Interviewer: The site on this Tim44 domain-containing protein from Pseudomonadaceae mixes greasy helix and strand surfaces with acidic and basic side chains. How does a minibinder cover the oily parts while satisfying the charges? We begin with these sequences.

Target: ASAAAQRRAPIQAPAWFNEQRFLDAARQHFMALQQHWDANEMNKIAEFVTPQMLDFIRKERADQGEGLQSTYIDNLQVQLDGVDDLADKTVATLTFSGVSKNSRFEPGEAFSESWRMERRQGENQPWLVAGIRQNG

Starting binder: QFGAFEPLYKEYPELWRAFLRELREAFGLPPDERPWFEFANPVVRALYARLREAVREERRRRQ

A model of the two together, with the target as the first chain:
């Protein structure tokens, strides 16, 4: 059976959707967002998230101070949990897991979190993080 | 993995737990299910605002 057949939720993906390319891009999104969060680069984060998600992120980052943070991610895994192709947008649900560290040589803490990403129909539309669920 | 939630659940675990419970109740989720933080939903934003106010009040009390 294919990897798609082993998922919990059905996948209703448009013809242009390529799972492997999506997962590769999602990994890059995850690492970029973490880097921009660490550097307090809200204008860069704005390119990857919905406006309401950005409001949340700005508020939380401001509470933690303006200084640089340091985060290292080891063993990042990503899986596609589902895709819904709706009239006005495509919605994908993903789960990321790995080990998060504050320095390169610490043992770190295991994490798991899920994202809901959405993309408006049409040309040149970005994938944006619209929701987060913390799993562990 | 932004680290956005970590100060909340580590420093204010009772407030965080209440926030999660309110989210589960608002969306009809089982008691042990992890809720989604989808901020386009105004119920989520309202419950999050209540959490933030409670945290702000607790910070003042501790000072």
């Amino acid at each position: 059976a294919s990897a798609a057949a082993q998922r919990r939720a059905p996948i209703q993906a448009p013809a242009w959707f390529n799972e492997q390319r999506f997962l590769d891009a999602a990994r890059q999104h995850f690492m970029a967002l973490q880097q921009h969060w660490d550097a307090n680069e809200m204008n860069k984060i704005a390119e990857f998230v919905t406006p309401q998600m950005l409001d949340f992120i700005r508020k939380e980052r401001a509470d933690q101070g303006e200084g640089l943070q340091s985060t290292y991610i080891d063993n990042l895994q990503v899986q596609l949990d589902g895709v819904d192709d709706l009239a006005d947008k495509t919605v994908a649900t993903l789960t990321f897991s790995g080990v998060s560290k504050n320095s390169r040589f610490e043992p770190g803490e295991a994490f798991s979190e899920s994202w809901r990403m959405e993309r408006r129909q049409g040309e040149n539309q970005p994938w944006l993080v619209a929701g987060i669920r913390q799993n562990g | 993995q932004f680290g956005a939630f970590e100060p909340l659940y580590k420093e204010y675990p009772e407030l965080w737990r209440a926030f999660l419970r309110e989210l589960r109740e608002a969306f009809g989720l089982p008691p042990d299910e992890r809720p989604w933080f989808e901020f386009a939903n105004p119920v989520v934003r309202a419950l999050y605002a209540r959490l933030r106010e409670a945290v702000r009040e607790e910070r003042r009390r501790r000072q």

Designer: The starting binder meets the site with its N-terminus, first and third helices, and an aromatic-rich loop. All structures here are computed, and every effect on binding comes from calculation rather than measurement.

Interviewer: What happens with the binder substitutions F37N/R59Q?

Designer: The calculation strongly disfavors them. N37 keeps the backbone hydrogen bond to target I132 but loses the ring's packing there, while Q59, in the third helix, gives up a salt bridge to target D63. Either loss could matter, and the starting sequence remains the parent.

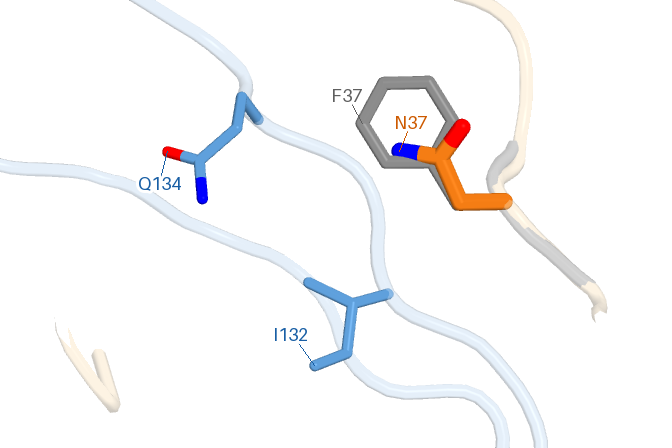
F37N near target I132 and Q134, with the old side chain gray, the new one orange and target residues blue. The close-ups each come from a single predicted structure, whose polar contacts are dashed; the text follows the consensus of the predictions, so the two can differ.

Interviewer: And Q1M/Y9R?

Designer: This variant is predicted to bind more tightly and becomes the parent sequence. M1 retains the backbone hydrogen bond to target E113 and adds packing against target W115 and I132, plausibly because methionine suits that greasy surface better than an amide does. In the first helix, Y9 grazes target Q134, whereas R9 grazes target E109. Their separate contributions are unknown.

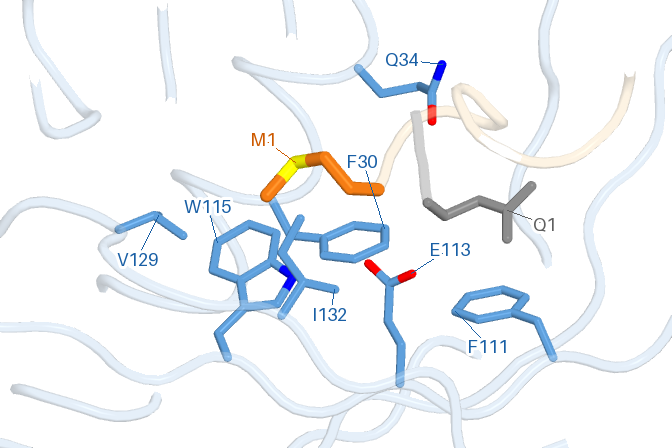
Q1M with target F30, Q34, F111, E113, W115, V129 and I132.

Interviewer: What about F2Y/A4D/Y48K?

Designer: Predicted binding is far weaker, and the complex has no reliable placement. In the parent, F2 lies against target L33, Q34, W37 and I57, A4 against target W37 and F56, and Y48 against target F56, with a hydrogen bond to target E60. Adding a hydroxyl and charges to this largely nonpolar region probably makes it costly to bury.

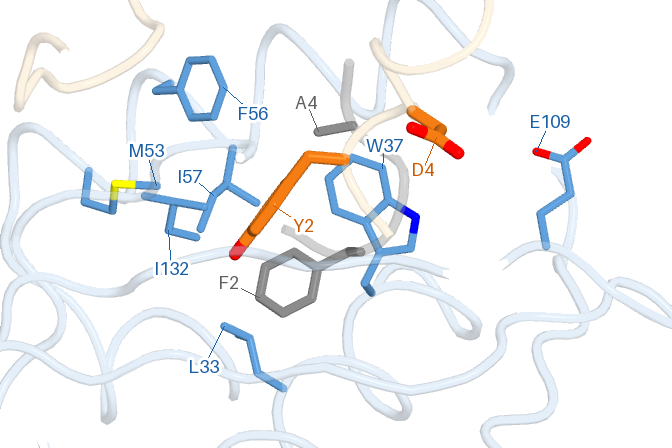
F2Y and A4D with target L33, W37, M53, F56, I57, E109 and I132.

Interviewer: How does K10A/F37L compare?

Designer: The calculation sees essentially no difference, so the parent stays. A10 loses the salt bridge to target E109, but binder E6 also stops sitting near that like charge, perhaps compensating. L37 preserves the backbone bond to target I132, suggesting that the ring is dispensable.

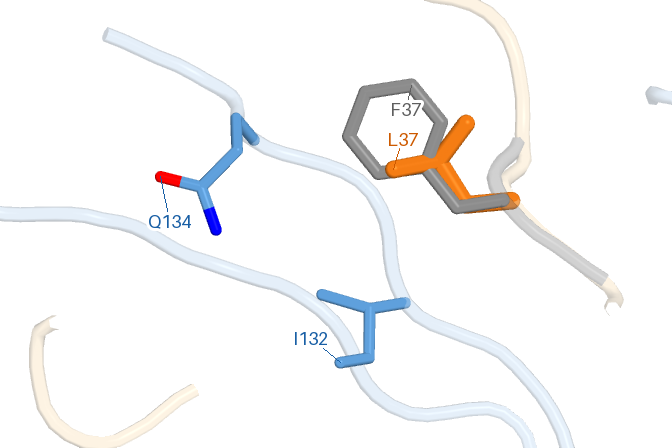
F37L beside target I132 and Q134.

Interviewer: What does A4G/R34G do?

Designer: It is disfavored by the calculation. G4 loses alanine's packing on target W37 and F56 and its backbone bond to target Q64. In the loop, G34 gives up packing along target R133 to N135 and a hydrogen bond to the target G136 backbone. Glycine may also make both segments too flexible.

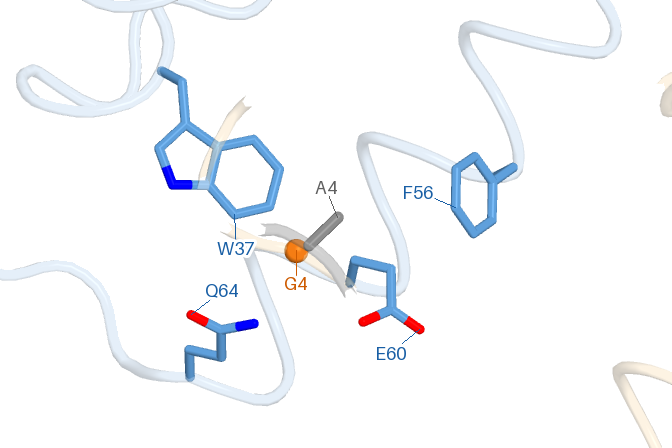
A4G with target W37, F56, E60 and Q64.

Interviewer: And E6R/E38L/L51F?

Designer: The calculation favors this set, which is carried forward. Binder E6 faces target E109, like charge against like, whereas R6 forms a salt bridge with it. L38 trades a salt bridge to target R116 for packing against that same residue. Position 51 makes no lasting target contact either way. The charge reversal is an appealing explanation, though it is not isolated.

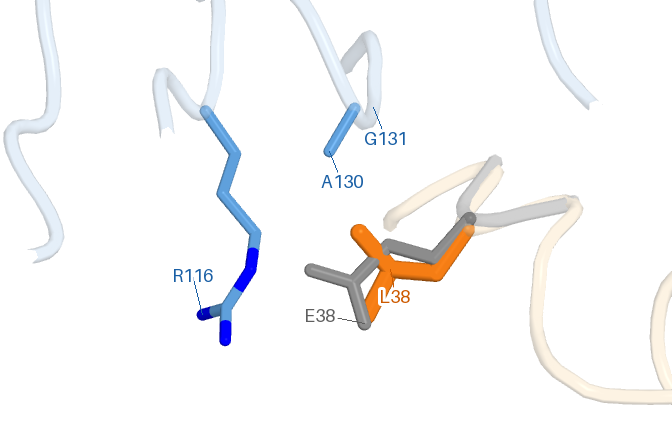
E38L with target R116, A130 and G131.

Interviewer: Where does L15A/R34P/R52M come out?

Designer: It is predicted to bind more weakly than the new parent. M52 cannot replace arginine's salt bridges to target E60 and D63, a likely cost on this acidic helix. P34 still rests against target R133 and N135 but loses hydrogen bonds to the target backbone. Position 15 has no persistent target contact as either residue.

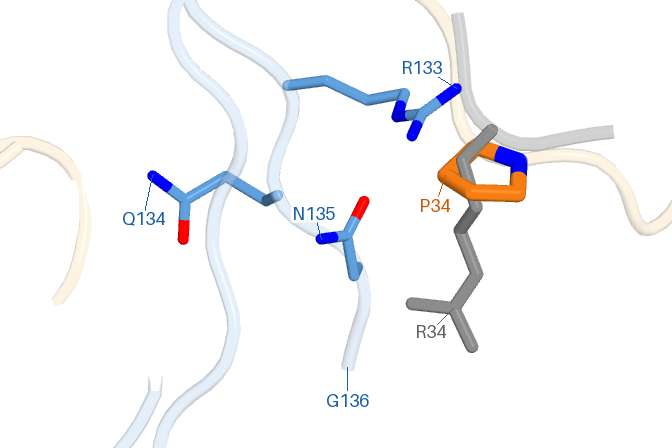
R34P with target R133, Q134, N135 and G136.

Interviewer: What about F2Y/R45N?

Designer: The pair is disfavored by the calculation. Y2 leaves the target pocket around L33, W37 and I57 for target S100 and F111, and binder M1 loses target W115. Position 45 gives up only a glancing contact with target Q52. I infer that the pocket accommodates tyrosine's hydroxyl poorly.

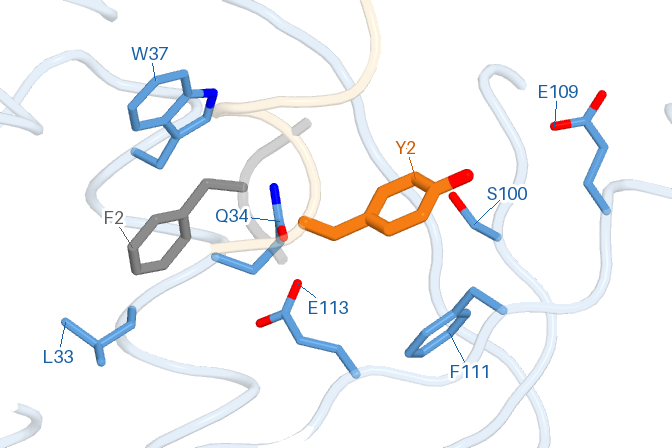
F2Y with target L33, Q34, W37, S100, E109, F111 and E113.

Interviewer: And F37V/A40Y?

Designer: Predicted binding is about level, and the parent is retained. V37 keeps the backbone bond to target I132 but loses packing on target Q134. Where A40 only brushes target Q52, Y40 packs against target Q52, E118 and A130 and hydrogen-bonds to target R116 and E118. Binder R6 loses its salt bridge, however, so gains and losses may cancel.

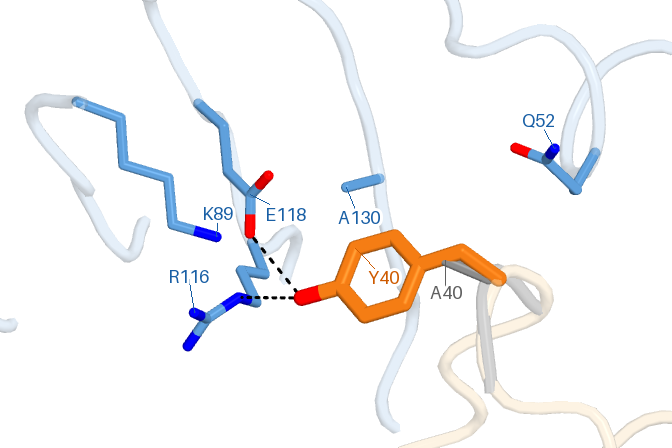
A40Y with target Q52, K89, R116, E118 and A130.

Interviewer: How does F5H/R6K fare?

Designer: Weaker binding is predicted. F5 packs on target F56, I132 and Q134, but H5 sits elsewhere, by target Q69 and N102. K6, although still positive, loses the salt bridge to target E109. The more polar ring may fail to hold the first helix in place.

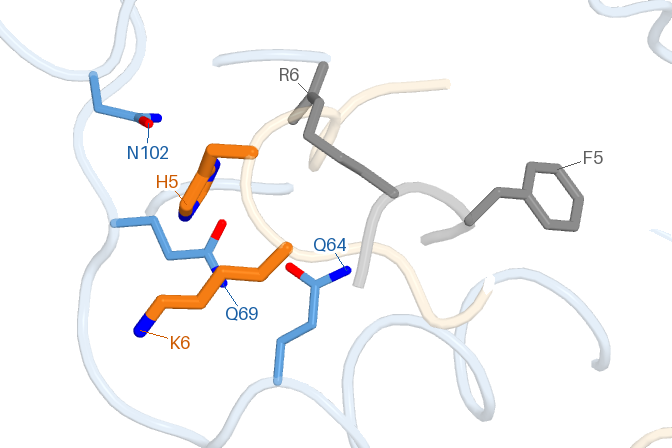
F5H and R6K with target Q64, Q69 and N102, the old binder overlaid on the new pose.

Interviewer: What comes of F5L/E22G?

Designer: It is favored by the calculation and becomes the parent sequence. L5 keeps nonpolar packing on target F56 and Q134 while dropping target I132. Position 22, in the second helix, has no stable target contact before or after. The contacts do not explain the gain.

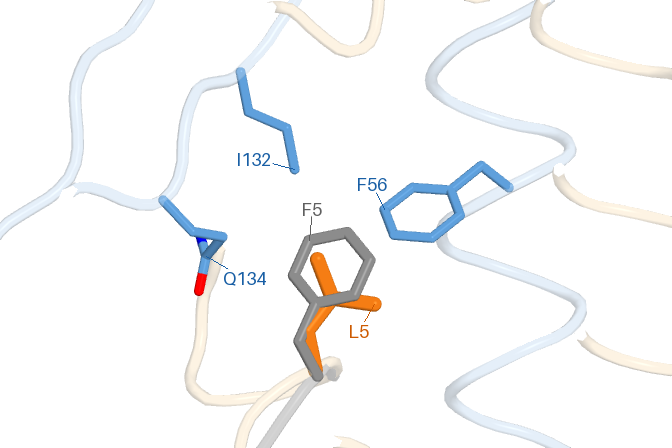
F5L with target F56, I132 and Q134.

Interviewer: And L8Y/L38T?

Designer: This one is predicted to bind more weakly. Y8 turns a marginal contact with target E60 into packing and a hydrogen bond, but binder R52 stops packing there and binder R59 loses its bridge to target D63. The shorter T38 hardly reaches target R116. Tyrosine may be disturbing existing partners of the acidic helix.

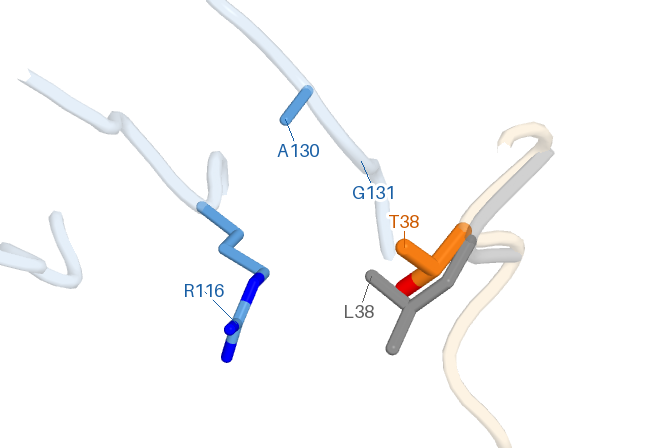
L38T with target R116, A130 and G131.

Interviewer: What about M1K/W16H/L38N?

Designer: The calculation disfavors it. K1 abandons methionine's target partners I57, W115, V129 and I132 for target S100 and F111, as might be expected of a charge that resists burial. H16 loses packing on target Q134, and N38 only skims target R116. Any of these could contribute.

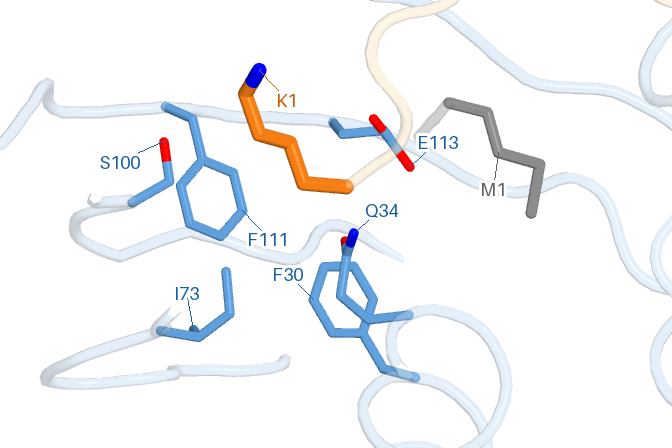
M1K with target F30, Q34, I73, S100, F111 and E113, the old binder overlaid on the new pose.

Interviewer: And A4V/L8Y/R34L?

Designer: Binding is predicted to weaken. V4 still meets target W37, L34 still meets target R133 and N135, and Y8 again hydrogen-bonds to target E60. Yet binder M1 shifts from target W115, V129 and I132 toward target L33 and W37. Extra bulk in the first helix may displace the N-terminus.

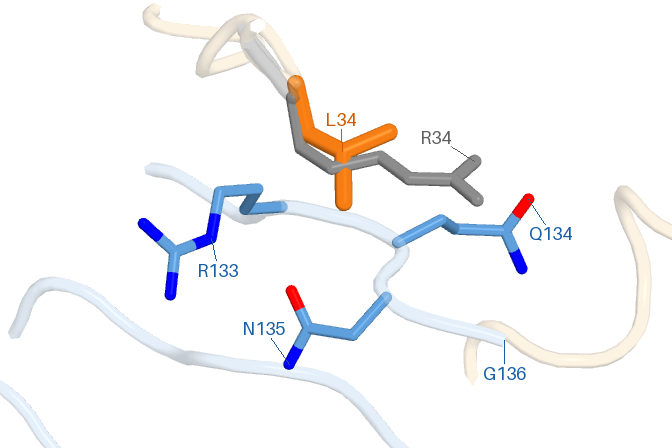
R34L with target R133, Q134, N135 and G136.

Interviewer: What does P7E/F39M give?

Designer: It gives a variant the calculation disfavors. P7 just grazes target Q64, while E7 brings a negative charge near target E109. M39 touches the same target residues as phenylalanine, Q52, M53 and F56. Repulsion is a plausible cause, though losing the rigid ring could also matter.

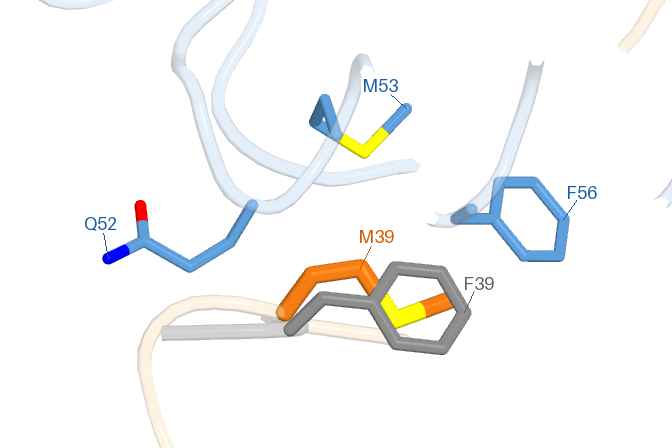
F39M with target Q52, M53 and F56.

Interviewer: How about K10N/L38F?

Designer: Predicted binding hardly moves, so the parent stands. N10 replaces the salt bridge to target E109 with a hydrogen bond, and F38 packs on target A130 instead of R116. Each exchanges one contact for another, which may explain the tie.

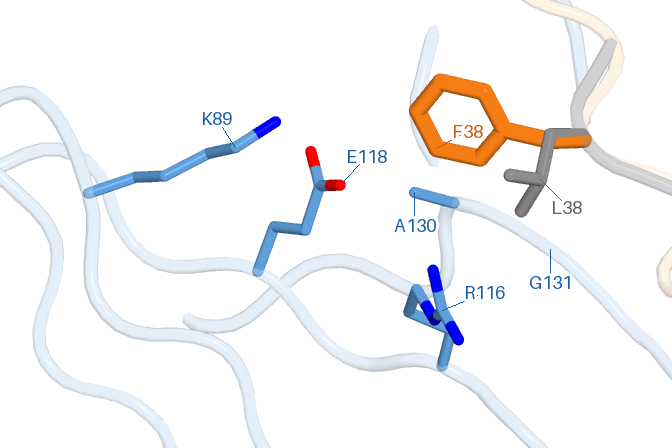
L38F with target K89, R116, E118, A130 and G131.

Interviewer: And M1F/L5M/R9H?

Designer: These are strongly disfavored by the calculation. F1 leaves target W115, V129 and I132 and takes over target L33, Q34 and W37, which binder F2 vacates. M5 shifts from target Q134 toward target W37 and I57, and H9 loses the hydrogen bond to target Q134. The N-terminal side chains seem to suit their original places better.

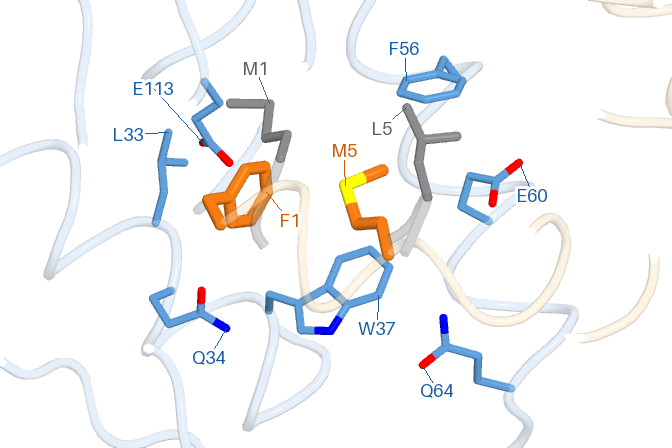
M1F and L5M with target L33, Q34, W37, F56, E60, Q64 and E113.

Interviewer: Which design is best overall?

Designer: The one carrying Q1M/F5L/E6R/Y9R/E22G/E38L/L51F. It is predicted to bind far more tightly than the start, with a confidently modelled interface.

Final binder: MFGALRPLRKEYPELWRAFLRGLREAFGLPPDERPWFLFANPVVRALYARFREAVREERRRRQ

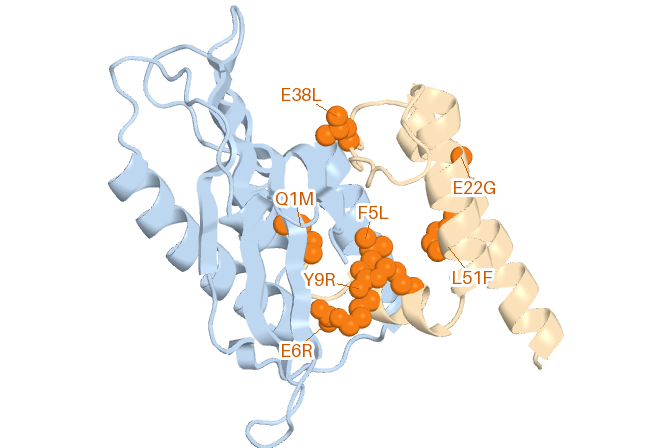
The final complex, with the target pale blue, the binder pale orange and side chains that differ from the start as orange spheres.

Interviewer: So what does this target want from a binder?

Designer: The predictions favor a nonpolar N-terminus: M1 against target W115 and I132, F2 against target L33, W37 and I57, a small A4, and L5 against target F56. In the binder's loop, W36 spreads across the target strands, though it is never varied, and F39 covers target M53 and F56. Position 37 supplies a backbone bond to target I132 and tolerates several hydrophobic residues, while position 38 suits leucine or phenylalanine.

Around that core, the calculation favors positive charge facing the target's acids, with R6 near target E109, and R52 and R59 along target E60 and D63. Binder Y48 adds packing and a hydrogen bond there. Because substitutions come in groups, individual effects remain inferences, but the predictions argue against polar groups at the nonpolar anchors, extra bulk that rearranges the N-terminus, and negative charge near target E109.